# Substitutions in a nanobody against a DUF2218 protein

The target was a DUF2218 domain-containing protein from Gammaproteobacteria.

Target sequence: MLKTHALIVTASPSLHMKKLCRHFSHKLEVSFDDHQGEIHFPMGLTRLEVRDQTLVLEGQADDEAQLERLQQVTADHLLRFARKEPLTIDWQPGAPAAHSTAGDA

Starting nanobody, numbered sequentially along the chain: EVQLVESGGGLVQPGGSLRLSCAASGFEGGLLRMSWVRQAPGKGLEWVATISSSGGTIDYVDSVKGRFTISRDNAKKSLYLQMNSLRAEDTAVYYCAKSSVFSGEILSRGQGTLVTVSS

Modelled complex:
Amino acid sequence: MLKTHALIVTASPSLHMKKLCRHFSHKLEVSFDDHQGEIHFPMGLTRLEVRDQTLVLEGQADDEAQLERLQQVTADHLLRFARKEPLTIDWQPGAPAAHSTAGDA
Amino acid sequence: EVQLVESGGGLVQPGGSLRLSCAASGFEGGLLRMSWVRQAPGKGLEWVATISSSGGTIDYVDSVKGRFTISRDNAKKSLYLQMNSLRAEDTAVYYCAKSSVFSGEILSRGQGTLVTVSS
Repeated sequence: MLKTHALIVTASPSLHMKKLCRHFSHKLEVSFDDHQGEIHFPMGLTRLEVRDQTLVLEGQADDEAQLERLQQVTADHLLRFARKEPLTIDWQPGAPAAHSTAGDA
Repeated sequence: EVQLVESGGGLVQPGGSLRLSCAASGFEGGLLRMSWVRQAPGKGLEWVATISSSGGTIDYVDSVKGRFTISRDNAKKSLYLQMNSLRAEDTAVYYCAKSSVFSGEILSRGQGTLVTVSS
């Protein structure tokens, strides 16, 4: 089981998370509130958490090919829904830190 | 805004049993990662048990293993804690808690329900 994560700086992290979750809730198992969510894709699991001005993503899949597909479907839809606010999504290997670096300052 | 309301606490003798319930609202879909935590008089919060959103992953603090069972009912948006073989050291206010989907860190909790184990 492989993991990946991304930290997305945005003024509206909850809005972007909820748009993504609502889009997939019609055909996939999705649970979310204002601060976190989970989307169960066929190729893996996307977890989301709002941390201040950051939307934290975690992707989890059984192998590298599934993980790449999970990254692609998650990122493509977030970017599509955020055309008026360009998001930067830079995937890193592994799970996200317990909290954003903002907690360390 | 998730709302959590615990119930089922009370006074019970050592060796007795109680079942705690937590009614949850203010979210869409099933419950996310949930935990029970407790606070004994004059002590800090102690994590007791965690259940994943699917119910497939469950973990307990060592002191309650074999005596407590966490469960969920996504249709009723409810979380439960079955407590058996209760001991005086289990006396605490028990809280239903929303946990981080990543770390298990407690993000919020309800008002709590008091469990008193006394002869």

All structures and effects here came from computed predictions of the complex, not from measurements.

## V101F+F102L

In the binder's CDR3, V101 lay against target Q36, E38 and R47, with a backbone hydrogen bond to Q36. Its neighbor F102 covered target R47 to E49, V56 to E58, and P96. Predicted binding improved with the two substitutions, and this variant became the current lead.

F101 took over much of the old ring's site, contacting target R47, L48, E49, E58 and P96 and making a backbone hydrogen bond to E49. L102 settled against target E49, R51, V56 and P96. A ring at 101 probably covered these strands better than valine, although neither substitution was tested alone.

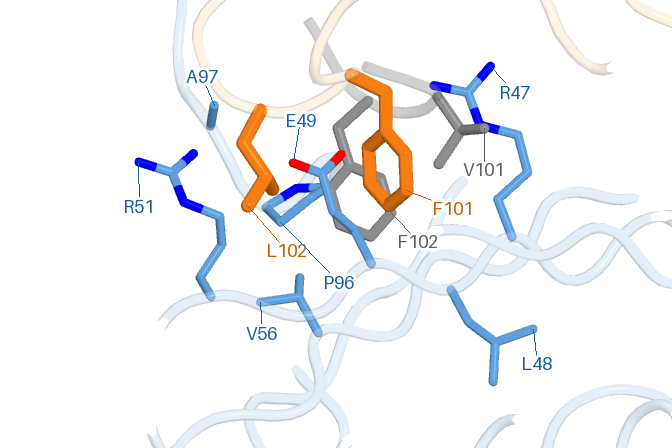
V101F+F102L near target R47, E49 and P96, with the old binder laid onto the new pose, old side chains in gray, new ones in orange and target residues in blue. Throughout, dashed lines are the polar contacts of just the one model drawn; some don't hold up in repeat predictions, and the text doesn't count them.

## R33T

R33, in the binder's CDR1, held its positive charge close to that of target R47. Threonine left predicted binding essentially unchanged, so the current lead stayed.

T33 hydrogen-bonded to target E38 through both backbone and side chain, and binder L31 gained a backbone hydrogen bond to target S31. These favorable-looking contacts did not explain the neutral result.

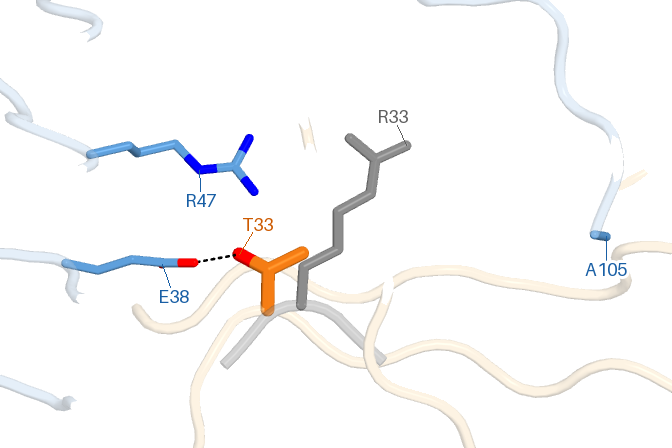
R33T beside target E38 and R47.

## G30D+F101Q

Binder G30, in CDR1, made a backbone hydrogen bond to target S31, while F101 rested on the strand carrying target R47 to E49. Together, the substitutions brought a large predicted loss.

The model could not place this variant reliably, leaving its contacts unknown. Glutamine may have been a poor substitute for the broad ring, and aspartate added negative charge near an already acidic surface.

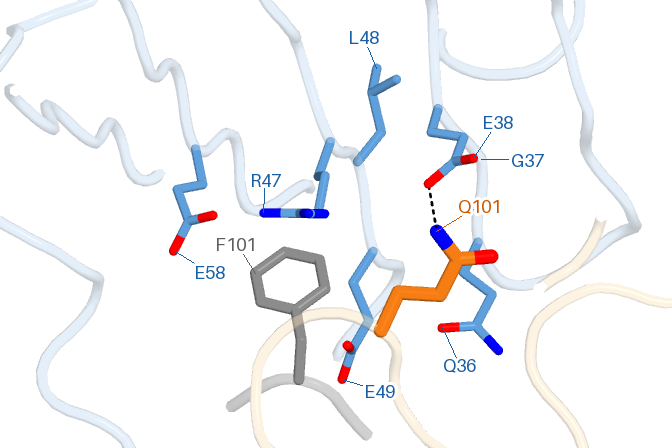
F101Q with target Q36, E38, R47 and E49.

## S53Y+K98A

In CDR2, binder S53 hydrogen-bonded to target E38 and H40. In CDR3, K98 formed a salt bridge with target D33 and a hydrogen bond to Q36. By the model, the variant was far less likely to bind.

No dependable arrangement of the complex emerged. Alanine could not supply lysine's charge, and tyrosine may have been too bulky for the serine's site, but either could have caused the loss.

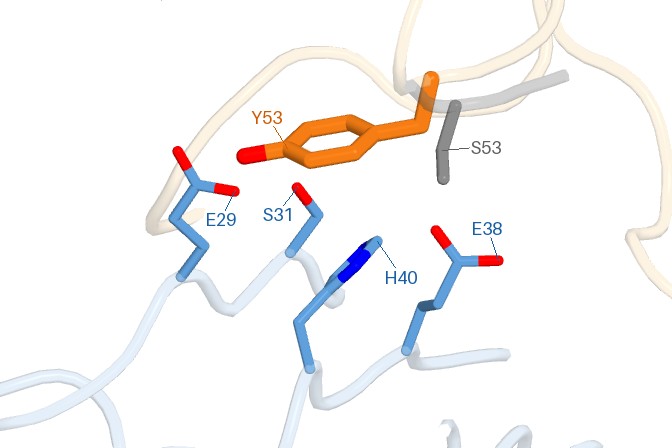
S53Y near target S31, E38 and H40.

## S103A

The binder's S103, in CDR3, only grazed target R51. The alanine variant ranked lower than the current lead.

A103 made marginal contact with target A98 and H99. Elsewhere, binder K98 leaned against target D33, and binder S53 lost its hydrogen bond to target H40. The serine hydroxyl may have helped to position the loop, though its direct contacts offered little explanation.

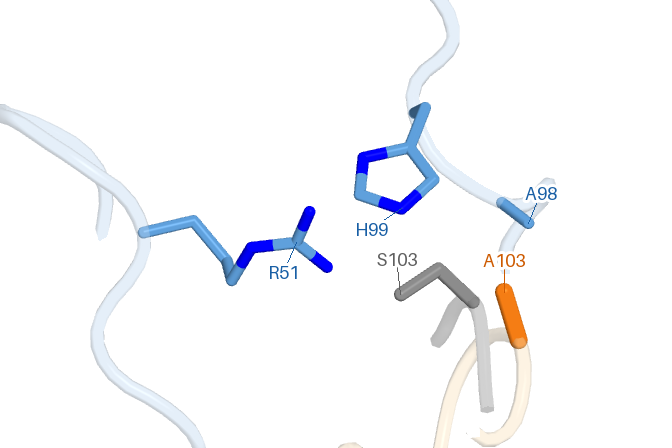
S103A with target R51, A98 and H99.

## G30L

Binder G30 had no side chain and met target S31 through a backbone hydrogen bond. Leucine here was predicted to diminish binding sharply.

L30 kept that bond and reached target E29, while binder L31 added a backbone hydrogen bond to target S31. Nothing in these contacts accounted for the loss, a reminder that extra contacts need not make a better design.

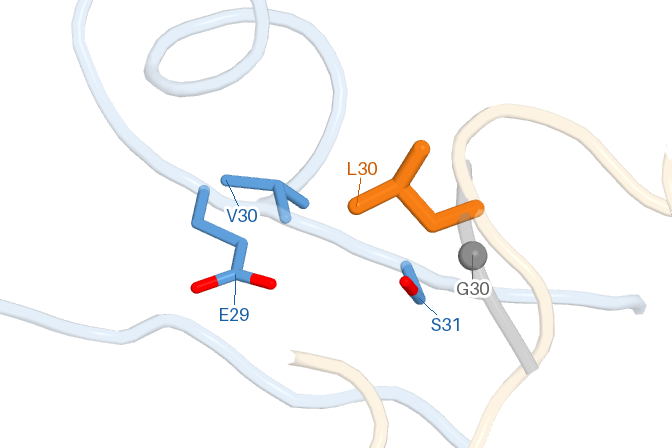
G30L beside target E29, V30 and S31.

## G30E+F101V+E105R

This variant altered binder G30, bonded to target S31; F101, spread over target R47 to E49; and E105, a CDR3 residue that brushed target R51. It ranked far lower.

Its position on the target was too uncertain to interpret. Returning to valine while keeping L102 left neither 101 nor 102 aromatic, a plausible cost that could not be separated from the charge changes.

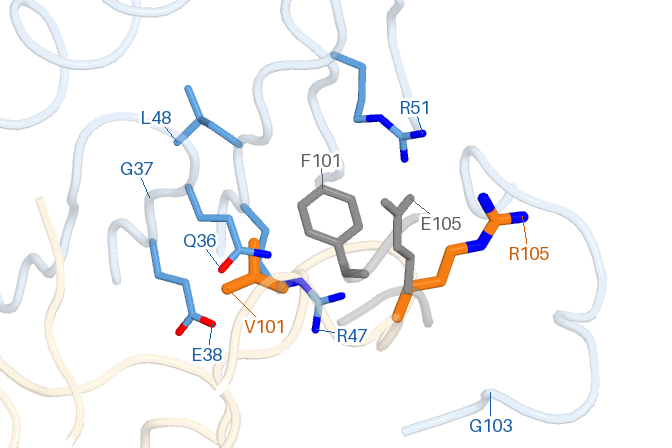
F101V and E105R near target Q36, R47 and R51, with the variant laid onto the earlier design's pose.

## R33F+F101I+S103Y

Binder R33 sat near target R47, F101 covered the R47 to E49 strand, and S103 lightly touched target R51. Predicted binding was greatly reduced when all three were replaced.

F33 found no stable partner. I101 contacted target Q36 and R47, its backbone hydrogen bond moving from E49 to Q36, and Y103 lay across target E49, R51, P96 and A97. Binder L32 shifted from target G37 and E38 toward F32. The new tyrosine contacts apparently could not offset the smaller residue at 101 or the rearranged CDR1.

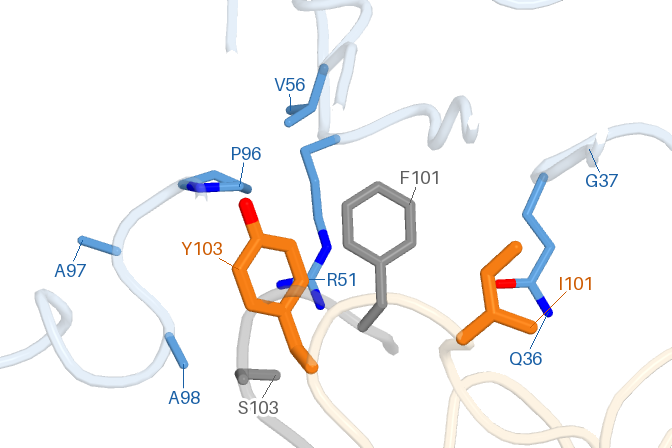
F101I and S103Y with target Q36, R51, P96 and A97.

## E28Y+R33T+L102F

In CDR1, binder E28 formed a salt bridge with target R22 and paired backbones with target F32. Binder R33 was near target R47, and L102 touched target E49, R51, V56 and P96. The combination gave a predicted gain and was carried forward as the current lead.

Y28 gave up the salt bridge but kept the backbone pairing and nestled against target S25, V30 and F32. T33 only skimmed target R47, and F102 contacted target E49, V56, E58 and P96. Binder F101 left target L48 and extended over Q36, G37 and E38. Since R33T alone had been neutral, broader coverage by one or both new rings was the likelier cause.

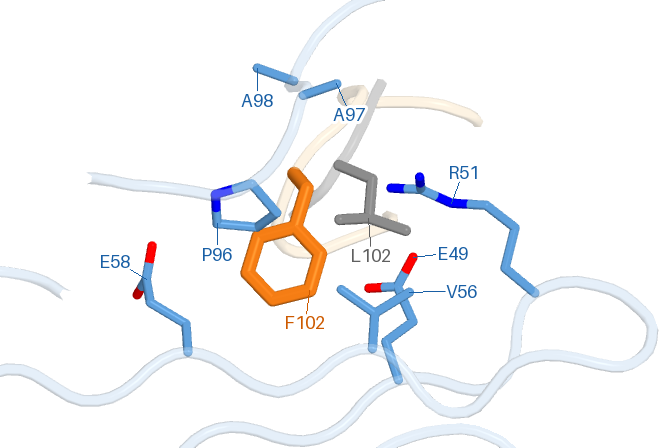
L102F among target E49, V56, E58 and P96.

## G29S+G30F+L107R

Binder G29 lay at the edge of target V30 and S31, G30 hydrogen-bonded to that same S31, and L107 in CDR3 rested against target Q36. The result was a steep predicted loss.

The model did not settle on a binding mode. Replacing both glycines may have restricted CDR1, or arginine may have been unwelcome near target R51.

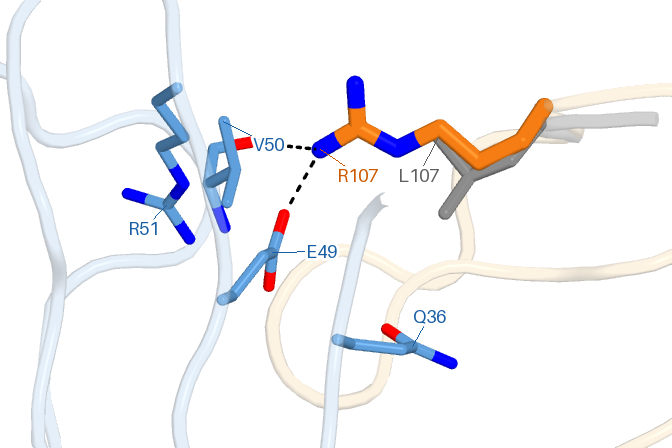
L107R near target Q36, E49 and R51.

## Y28Q+F101E+E105H

The binder's Y28 ring met target S25, V30 and F32, its F101 ring covered target Q36 to E38 and R47, and E105 grazed target D104. With polar residues in place of both rings and histidine at 105, the variant ranked far below the current lead.

No trustworthy structure was obtained. Losing both rings probably removed important packing, and glutamate at 101 would have faced the like charges of target E38 and E49.

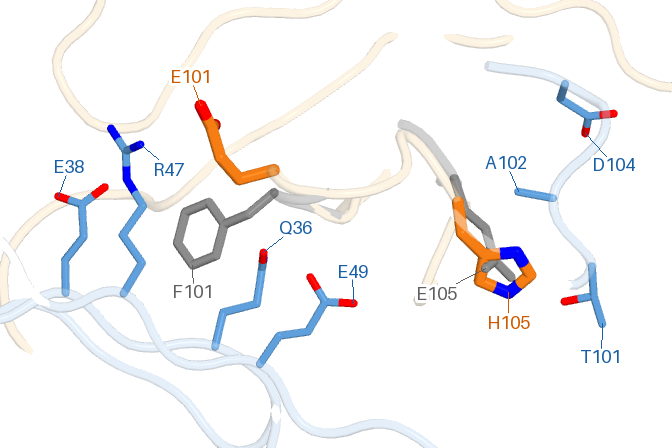
F101E and E105H with target E38, R47, E49 and D104.

## Y28E+F101V+F102L

Here the substitutions removed three binder rings: Y28 from beside target V30 and F32, F101 from Q36 to E38 and R47, and F102 from the patch around V56 and P96. They were predicted to diminish binding greatly.

E28 regained the salt bridge with target R22, V101 made its backbone hydrogen bond to target Q36, and L102 touched target R47, E49, V56 and E58. Target Q36 lost its hydrogen bond with binder K98 and its contact with binder L107. The restored salt bridge seemed unable to make up for the lost aromatic surface.

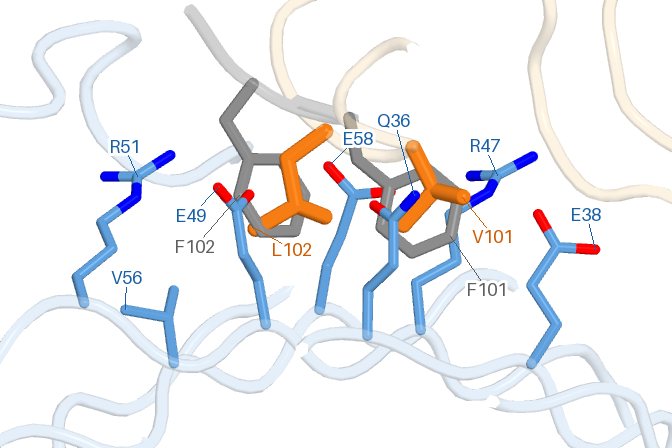
F101V and F102L near target Q36, R47, E49 and V56.

## G30A+L32F

Within CDR1, G30 bonded to target S31, and L32 lay against target S31, Q36 and E38. The model rated the variant less likely to bind.

A30 preserved the backbone hydrogen bond. The new phenylalanine contacted target S31, F32, D33 and Q36 but no longer E38. Leucine may have fitted these strands better, although the alanine could also have contributed.

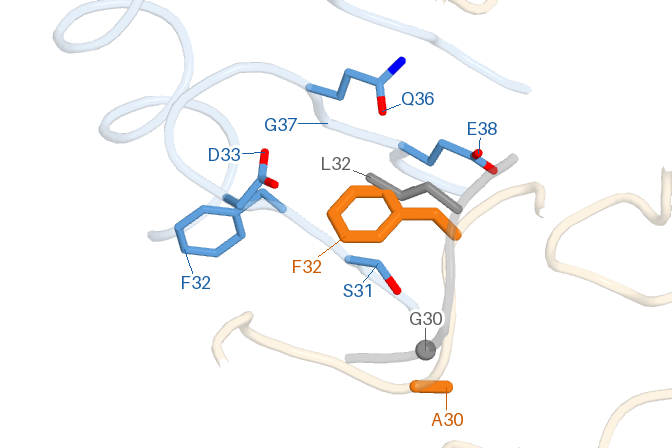
G30A+L32F beside target S31, F32, D33 and Q36.

## G30I

Binder G30, still linked to target S31 through its backbone, was changed to isoleucine. This substitution was predicted to boost binding, and the variant became the current lead.

I30 kept the hydrogen bond, and binder L32 regained contact with target G37. With no new partner of its own, isoleucine may have steadied the loop through its branching close to the backbone. Leucine, which branches farther out, had fared badly, but in a design lacking Y28, T33 and F102, so either shape or context could have made the difference.

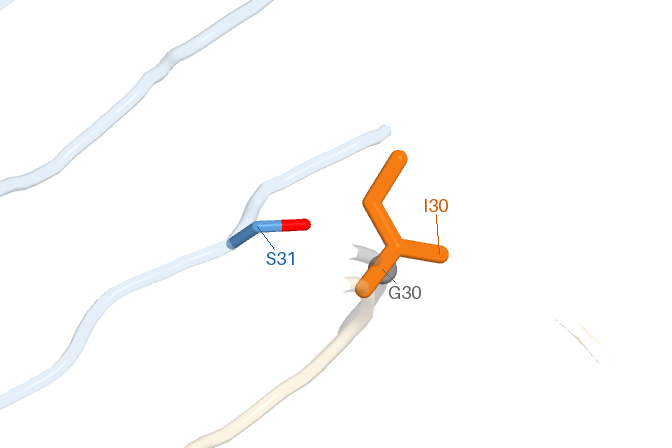
G30I next to target S31.

## S100N+F101Y

In CDR3, S100 hydrogen-bonded to target E49 and R51, and F101 covered target Q36 to E38 and R47. Predicted binding fell sharply with this pair.

N100 touched target E49 without either of serine's hydrogen bonds. Y101 gained a hydrogen bond to target E38, but both it and binder L32 lost contact with target G37, and binder Y28 drew away from target V30. The lost serine bonds or the added tyrosine hydroxyl may have upset a close fit.

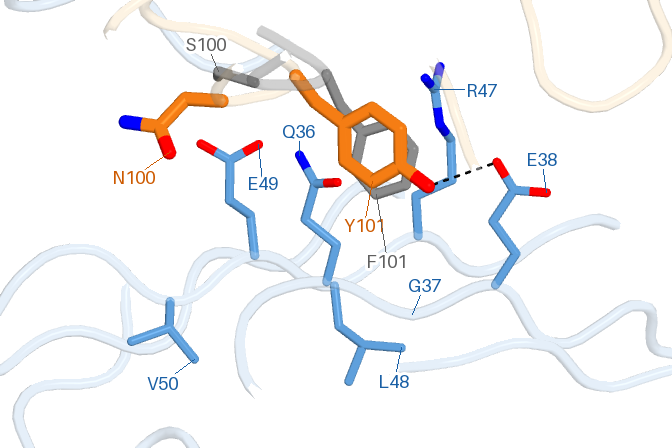
S100N+F101Y with target Q36, E38, R47 and E49.

## F27M+F102H

Binder F27, in CDR1, made only glancing contact with target F32 and D33, whereas F102 sat against target E49, V56, E58 and P96. The variant ranked lower.

M27 remained just as peripheral. H102 contacted target R51, E58 and P96 but left V56 and E49, while binder F101 traded target G37 for E49. The smaller, more polar histidine probably suited the valine and proline patch less well, though its effect was not isolated.

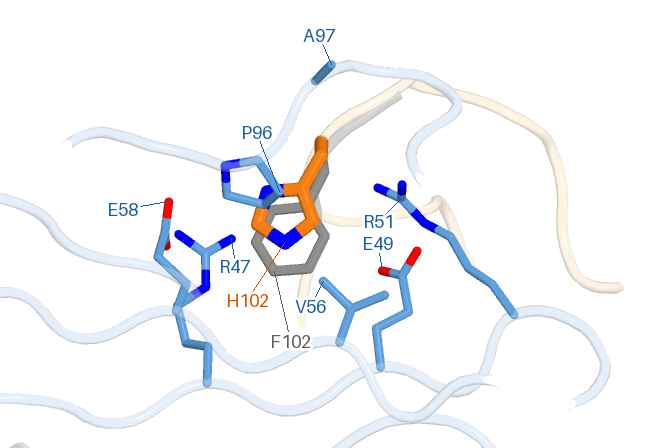
F102H among target R51, V56, E58 and P96.

## Y28D+S100K

Binder Y28 lay against target S25, V30 and F32, and S100 bridged target E49 and R51 by hydrogen bonds. Charged residues at both positions made the variant much less likely to bind, by the model.

Its placement was too doubtful to reveal contacts. Aspartate lacked tyrosine's broad surface, and lysine may have been too long for the serine's site or repelled by target R51.

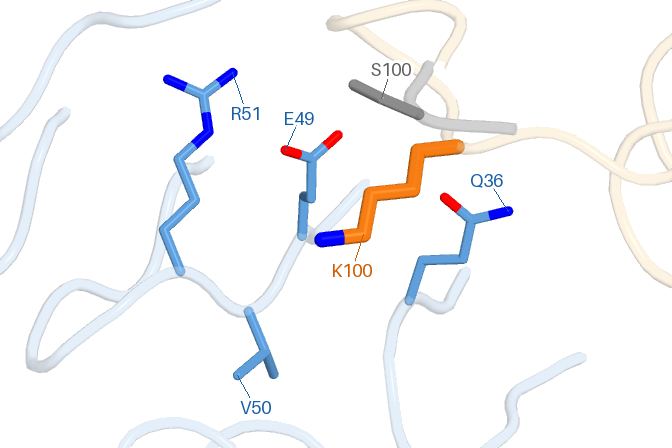
S100K near target Q36, E49 and R51.

## The final design and what the predictions favored

The best design was the G30I variant, which ranked far higher than the start. It carried E28Y+G30I+R33T+V101F, with position 102 back at its original phenylalanine.

Final sequence: EVQLVESGGGLVQPGGSLRLSCAASGFYGILLTMSWVRQAPGKGLEWVATISSSGGTIDYVDSVKGRFTISRDNAKKSLYLQMNSLRAEDTAVYYCAKSSFFSGEILSRGQGTLVTVSS

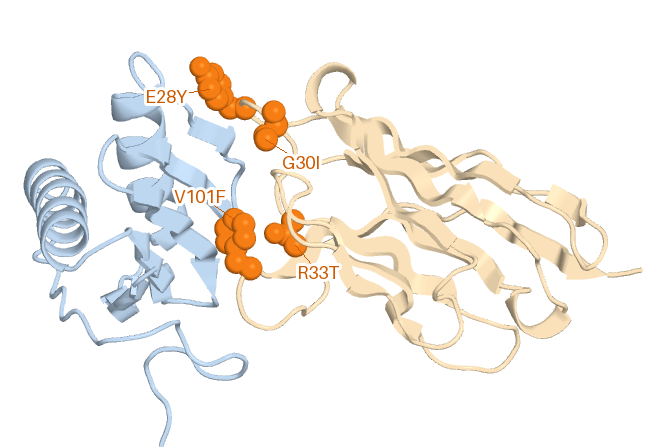
The whole final complex, with the target in pale blue, the binder in pale orange and side chains that differ from the start as orange spheres.

The predictions favored a binder that covered the target's strands with aromatic rings from CDR1 and CDR3. The preferred set was tyrosine at 28 against target S25, V30 and F32, phenylalanine at 101 over target Q36 to E38 and R47, and phenylalanine at 102 against target V56 and P96. Support for each ring came from combined substitutions. Only isoleucine at 30 gave a predicted gain alone.

Around the rings, the model favored keeping leucine at 32, small hydrogen-bonding serines at 53 and 100 for target E38, E49 and R51, and lysine at 98 for target D33. Serine also outranked alanine at 103. Backbone hydrogen bonds to target S31, F32, Q36 and E49 completed the interface.

The predictions argued against leucine at 30 and against combinations that replaced F101, put small or polar residues in place of the other interface rings, or enlarged the serines at 53 and 100. Even on this charged surface, an added hydrogen bond or salt bridge did not guarantee a predicted gain.